Interviewer: The target is a bacterial cytoplasmic protein: MGENEQQSLNDIKVDVANLYREESFTDLKVASIRRLNPIKSDGSPDESRRPIYIGQTHIMSQMGPIPVQGEIDASNLSEAVEKFPQAMQVAVEDMIEEAQERKRQESSKIVVPGAPGMPNLGGGPQPGGGGKIHLG

The starting minibinder is: SFEEIYRRLEALAKKYMSPEEAEEAMRTVREFGEENEEELERFLKLAEKIEEEFDDPKDVRSILISLFYILYQQLQAKRQ

Backbone model:
């Protein structure tokens, strides 16, 4: 019994090297843009890192709205607004590409010991394990 | 070519959308115009992948309508 160390599932620590102050911008219709301003652990600006712009919208499906988000390559809010629609198309493209990649990996099941996402060792392809596009 | 891209987008719109919805979508494509052929080709490829990836025509319809709305927003951003 001797070891008194215990891990908790709630033992989550803040990564102080990656702190940001987040601002949120919306047109109250389709667009949501978040600006992540890098900060040091004391809350002061971190001039060594650049702000990040993340765009967010929804596309409709029979199961309801699908949230879509992606980084916008912008250095200020005006540029982020201008690039927002294209960034959302790229985000949808990335979502579809990721779904297609999952389907290919499921179909091409190659036994690789210890590989993440490959549940079958020594087995053939598993029927019915196809990749559905996640409708969230 | 613009003409081929237009034809393929029109076929998708008419296959999945009402006549009114398809006309709105194709108006956006026409307003983008031939000078934006590369952007429209990228959009067409995405629309065709949506059709490939989703089996339910109702899902394809809903997603395509959303994508054409994003395309409309891209047009508005160009016009300022």
């Amino acid at each position: 019994m001797g070891e008194n160390e215990q891990q908790s599932l709630n033992d989550i620590k803040v990564d102080v090297a990656n702190l940001y102050r987040e601002e949120s911008f919306t047109d109250l219709k389709v667009a949501s843009i978040r600006r992540l301003n890098p900060i040091k652990s004391d809350g002061s600006p971190d001039e060594s890192r650049r702000p990040i712009y993340i765009g967010q919208t929804h596309i409709m499906s029979q199961m309801g709205p699908i949230p879509v988000q992606g980084e916008i390559d912008a250095s200020n809010l005006s540029e982020a607004v201008e690039k927002f629609p294209q960034a959302m198309q790229v985000a949808v493209e990335d979502m579809i590409e990721e779904a297609q990649e999952r389907k290919r990996q499921e179909s091409s099941k190659i036994v690789v010991p210890g590989a993440p996402g490959m549940p079958n060792l020594g087995g053939g392809p598993q029927p019915g394990g196809g990749g559905k596009i996640h409708l969230g | 070519s613009f003409e081929e891209i237009y034809r393929r987008l029109e076929a998708l719109a008419k296959k999945y959308m009402s006549p009114e919805e398809a006309e709105e979508a194709m108006r956006t494509v026409r307003e983008f115009g031939e000078e934006n052929e590369e952007e429209l080709e990228r959009f067409l490829k995405l629309a065709e992948k949506i059709e490939e990836e989703f089996d339910d025509p109702k899902d394809v319809r809903s997603i395509l309508i959303s994508l054409f709305y994003i395309l409309y927003q891209q047009l508005q951003a160009k016009r300022q």

All structures and binding effects here are computed, and it would take experiments to confirm them.

The first step is Q74T, in the binder's helix 4. How does it fare?

Designer: It ranks far lower than the start, which remains the running best. Binder Q74 rests against target P85 and Q86 and hydrogen-bonds to Q89, whereas the variant has no reliably predicted binding position. Threonine is polar too, but probably too short to reach those partners.

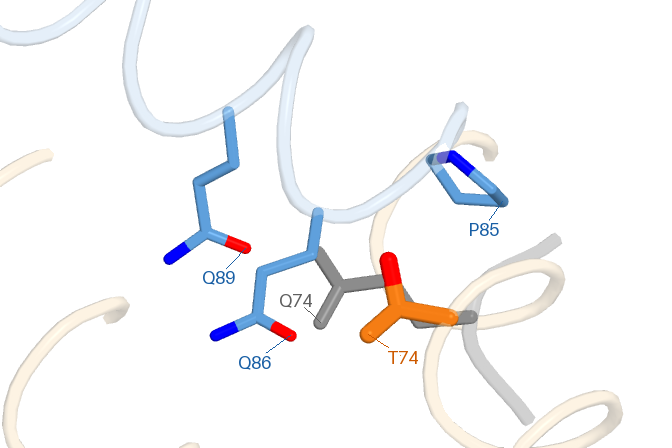
Binder Q74T beside target P85, Q86 and Q89, with the old side chain gray, the new one orange and target residues blue. The close-ups each come from a single predicted structure, whose polar contacts are dashed; the text goes by what most predictions agree on, which may be fewer bonds.

Interviewer: What about L67R, in the same helix?

Designer: That comes out far behind. The leucine lies against target V92, and with arginine the prediction settles on no clear complex. A long, charged side chain is likely a poor partner for a hydrophobic valine.

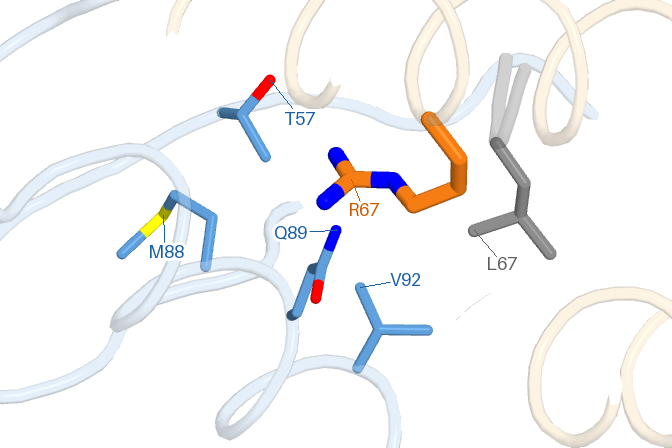
Binder L67R with target T57, M88, Q89 and V92.

Interviewer: And Q73M, also in helix 4?

Designer: It ranks higher and becomes the running best. Methionine keeps the glutamine's contact with target P85, and binder I70 gains one with target Q89. A nonpolar side chain plausibly suits the proline ring better than an amide, which gives up favorable contact with water when buried.

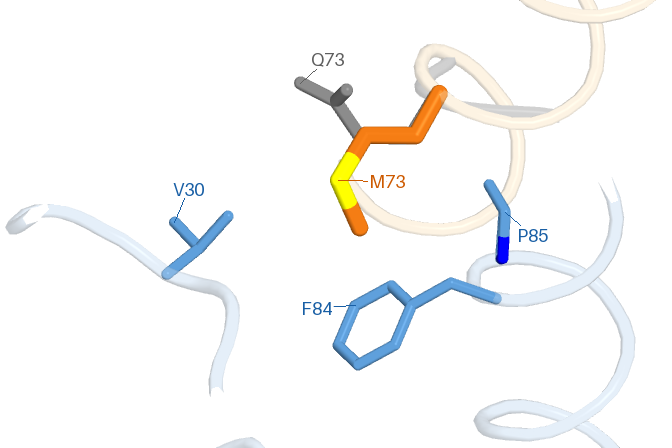
Binder Q73M with target V30, F84 and P85.

Interviewer: With M73 carried forward, what does I50R do in helix 3?

Designer: The design ranks far lower. Binder I50 makes a hydrophobic contact with target I96, and the arginine variant cannot be placed with confidence. As at position 67, the likely problem is a charge introduced where nonpolar surfaces meet.

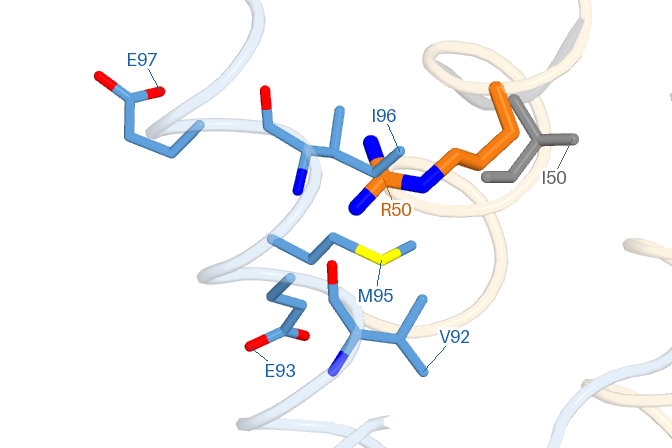
Binder I50R, laid onto the earlier design's pose, with target V92, E93, M95, I96 and E97.

Interviewer: How does Q74L compare with the running best?

Designer: It comes out far behind. Leucine still touches target P85 and Q86, and binder M73 picks up target V30, but the hydrogen bond to target Q89 disappears. Leucine's side chain cannot form one, which suggests that filling the space is only part of this position's job.

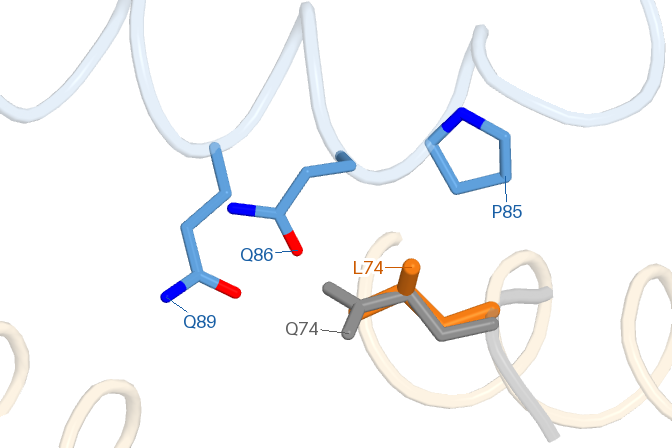
Binder Q74L beside target P85, Q86 and Q89.

Interviewer: What happens with D55Y, in the loop between helices 3 and 4?

Designer: The ranking is about level, so the mutation is not kept. Binder D55 hydrogen-bonds to target H134, while tyrosine finds no lasting partner on the target. That bond seems to contribute little in this design.

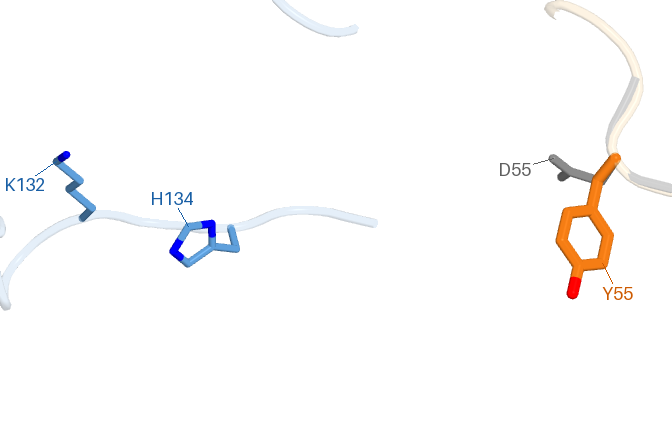
Binder D55Y with target K132 and H134.

Interviewer: And S62L, in helix 4?

Designer: This one comes out ahead in the prediction and joins Q73M in the running best. Serine touches target M60 and S61. Leucine keeps both and extends to target Q62, while binder I65 now meets target M60. The larger nonpolar side chain probably fits more snugly where the target's strand runs into a loop.

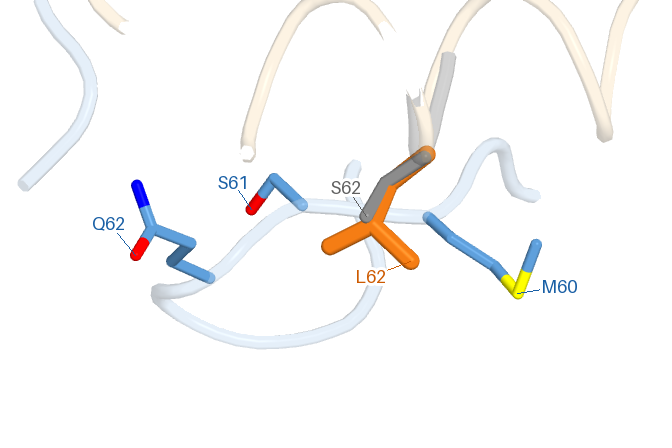
Binder S62L with target M60, S61 and Q62.

Interviewer: Next door is I63L. Where does that land?

Designer: Far behind the running best. Binder I63 only grazes target I59 and M60, yet the leucine variant has no dependable docking arrangement. Such light contacts don't explain the drop. Moving the side chain's branch point might disturb the binder's own packing.

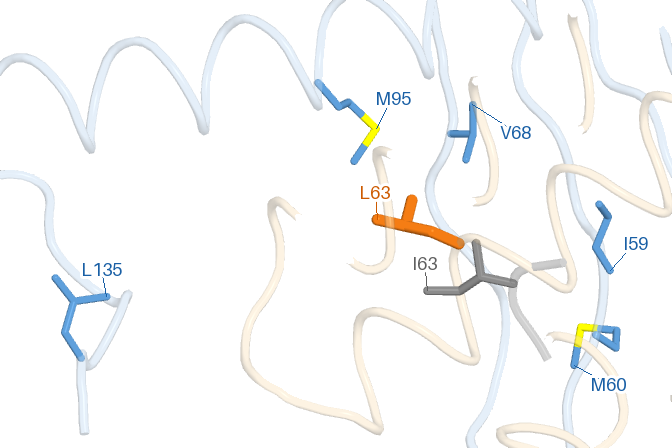
Binder I63L with target I59, M60, V68, M95 and L135.

Interviewer: What does D55Y do now that the binder carries L62?

Designer: This time it ranks far lower. Neither aspartate nor tyrosine holds a steady target contact here, but binder K49 loses target I96 and binder I70 loses target Q89. The effect appears indirect, and it shows that a mutation that is neutral in one design can be costly in a close relative.

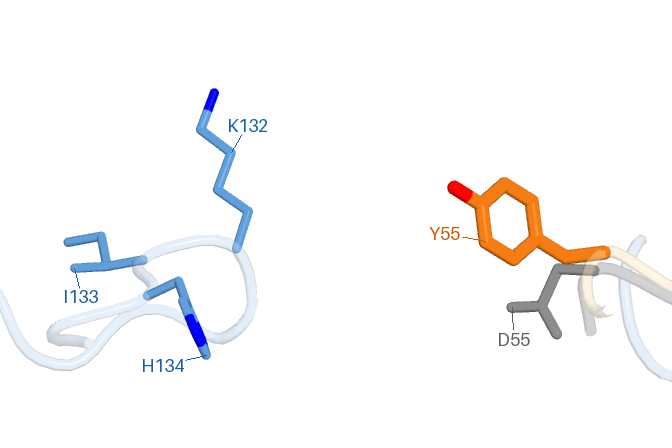
Binder D55Y with target K132, I133 and H134.

Interviewer: How about F54Y, in the same loop?

Designer: It ranks about the same, and F54 stays. Phenylalanine sits against target I96, whereas tyrosine only brushes target M95 and I96. The added hydroxyl seems tolerated despite the looser contact, but it brings no evident benefit.

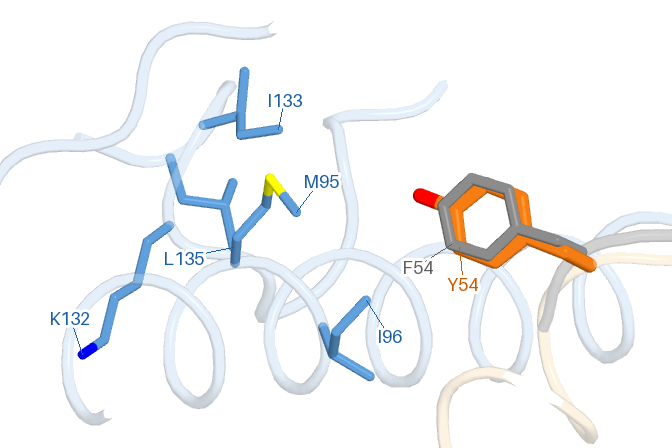
Binder F54Y with target M95, I96, K132, I133 and L135.

Interviewer: Back in helix 4, what comes of M73L?

Designer: Essentially a tie, so methionine is retained. Both side chains lie against target V30 and P85. That small hydrophobic patch apparently accepts either of these similarly sized nonpolar residues, with no special need for sulfur.

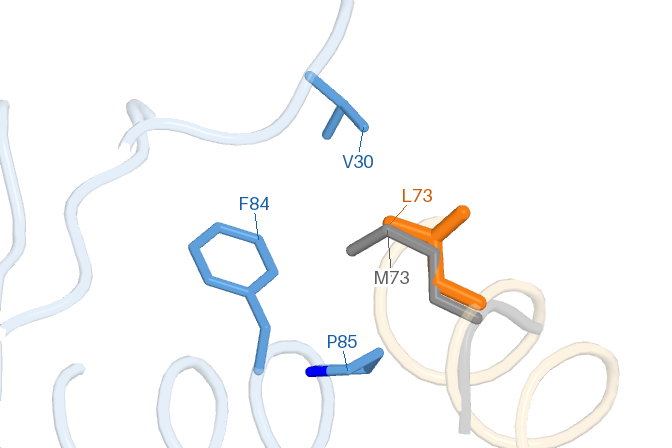
Binder M73L with target V30, F84 and P85.

Interviewer: And A77L, a turn farther along?

Designer: It ranks lower. Alanine just reaches target E82, and leucine makes fuller contact with both E82 and P85. However, binder I70 trades target Q89 for P85, and binder F54 loses target I96. The extra bulk may shift the binder, so that a local gain spoils the fit elsewhere.

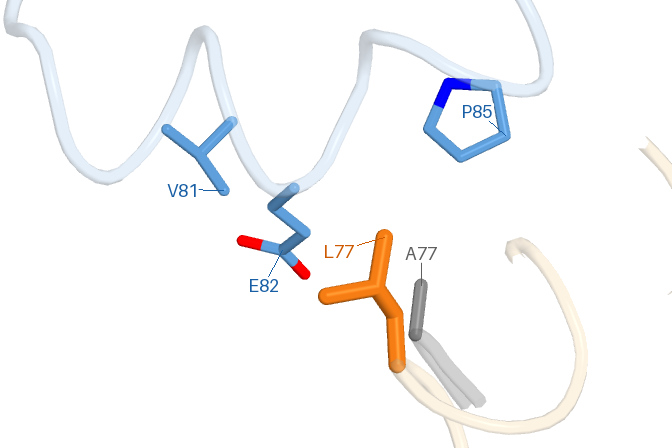
Binder A77L with target V81, E82 and P85.

Interviewer: What is the result of L62F?

Designer: Phenylalanine comes out behind leucine. It touches the same target residues, M60, S61 and Q62, but binder I65 no longer meets target M60. With leucine ahead of both serine and phenylalanine, the site seems to favor moderate bulk, and a rigid ring may hold its neighbor away from the target.

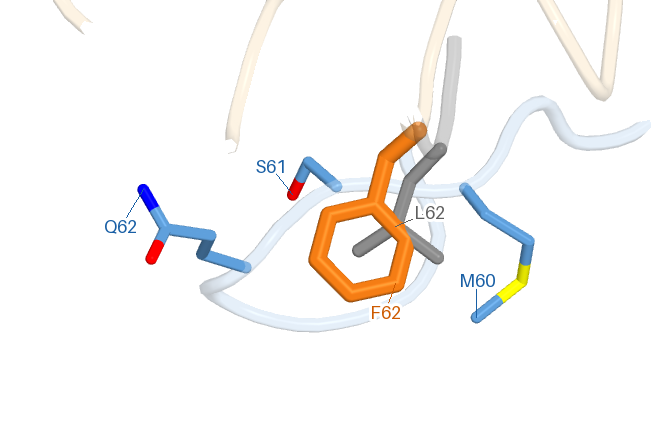
Binder L62F beside target M60, S61 and Q62.

Interviewer: How does F43H, in helix 3, turn out?

Designer: The prediction puts it far behind. Either residue only skims target Q89. Elsewhere, binder M73 gains target F84, while binder K49 loses target I96 and binder Q74 loses target Q86. Phenylalanine may help position the binder's helices in a way that the smaller, more polar histidine cannot.

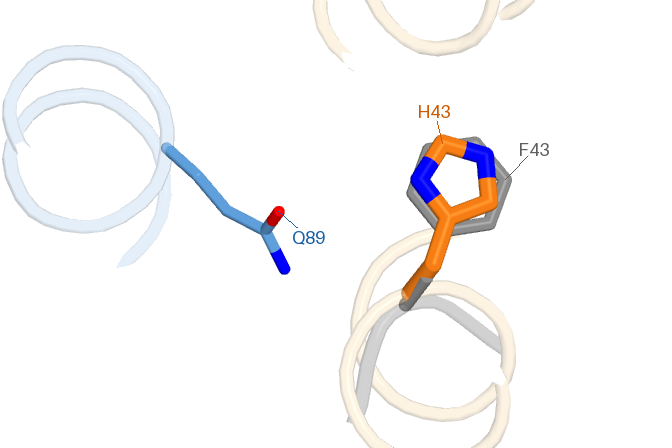
Binder F43H with target Q89.

Interviewer: What about L67V, in helix 4?

Designer: There is little change in rank, and L67 stays. Valine preserves the contact with target V92, while binder L46 gains target Q89 and binder K49 loses target I96. Set beside the arginine result, this suggests that nonpolar character matters more here than exact size.

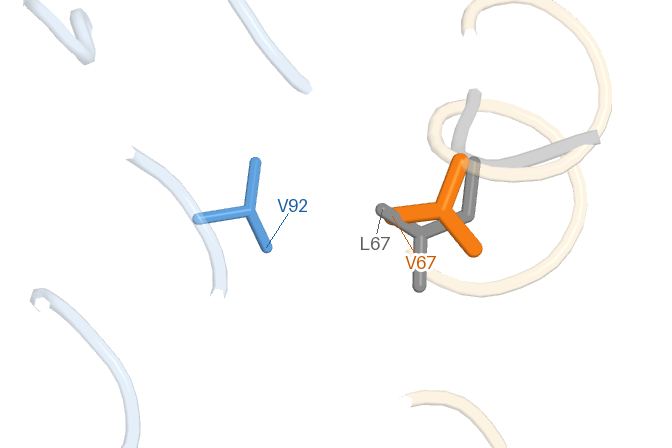
Binder L67V with target V92.

Interviewer: And Q74E?

Designer: It ranks lower. Glutamate makes only glancing contact with target P85, Q86 and Q89, without glutamine's hydrogen bond, and binder I70 moves from target Q89 to P85. Although similar in shape, glutamate is charged and lacks the amide's hydrogen-bond donor. Together with threonine and leucine, it points to a need for both reach and a neutral polar tip.

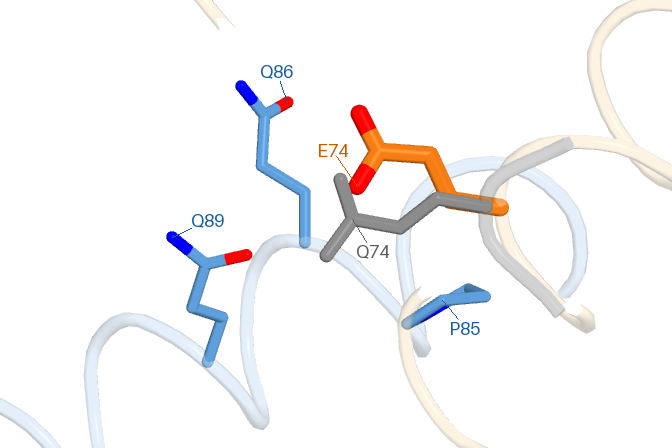
Binder Q74E with target P85, Q86 and Q89.

Interviewer: Where does the loop mutation D56T rank?

Designer: Far lower, leaving the running best unchanged. Binder D56 hydrogen-bonds to target Q62, and with threonine no convincing complex emerges. The carboxylate may be needed for that bond, for shaping the loop just before helix 4, or for both.

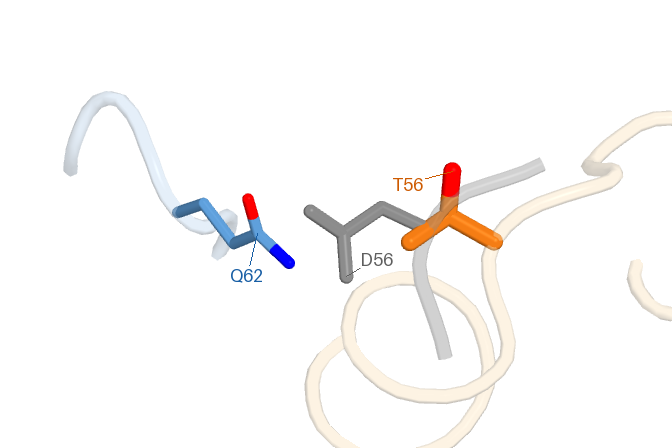
Binder D56T with target Q62.

Interviewer: Which design is best overall?

Designer: The one carrying Q73M and S62L. It ranks far higher than the start, and its interface is predicted with confidence. Its sequence is: SFEEIYRRLEALAKKYMSPEEAEEAMRTVREFGEENEEELERFLKLAEKIEEEFDDPKDVRLILISLFYILYMQLQAKRQ

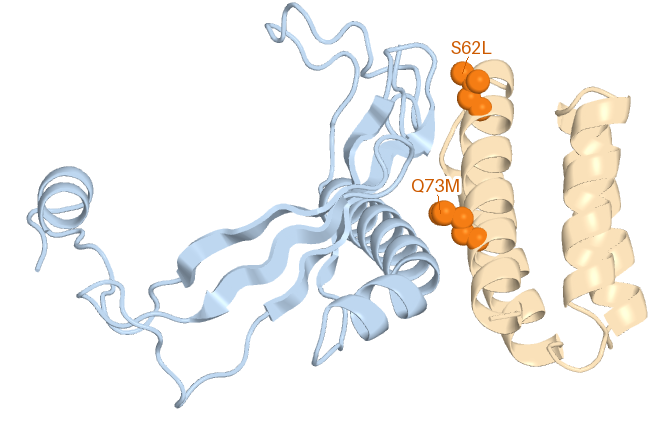
The whole final complex, with the target pale blue, the binder pale orange and the side chains changed by S62L and Q73M as orange spheres.

Interviewer: So what does this target want from a binder?

Designer: The predictions favor nonpolar side chains against the target's hydrophobic patches. Binder I50 and F54 meet target I96, leucine or valine at binder position 67 meets target V92, and methionine or leucine at 73 covers target V30 and P85. At binder position 62, leucine suits target M60, S61 and Q62 better than serine or phenylalanine does.

They also favor particular polar partners, with binder Q74 bonding to target Q89 and binder D56 to target Q62. The modelled interface includes salt bridges from binder R42 and E53 to target E93 and K103, respectively, and hydrogen bonds from binder D59 to target Q62 and from binder S66 to the backbone of target M60, though no step tests these.

On the binder, the predictions disfavor arginine at 50 or 67, extra bulk at 77, and threonine, leucine or glutamate at 74. They also favor keeping F43, D55 and I63, where a mutation can rank far lower even though the residue makes little or no contact with the target.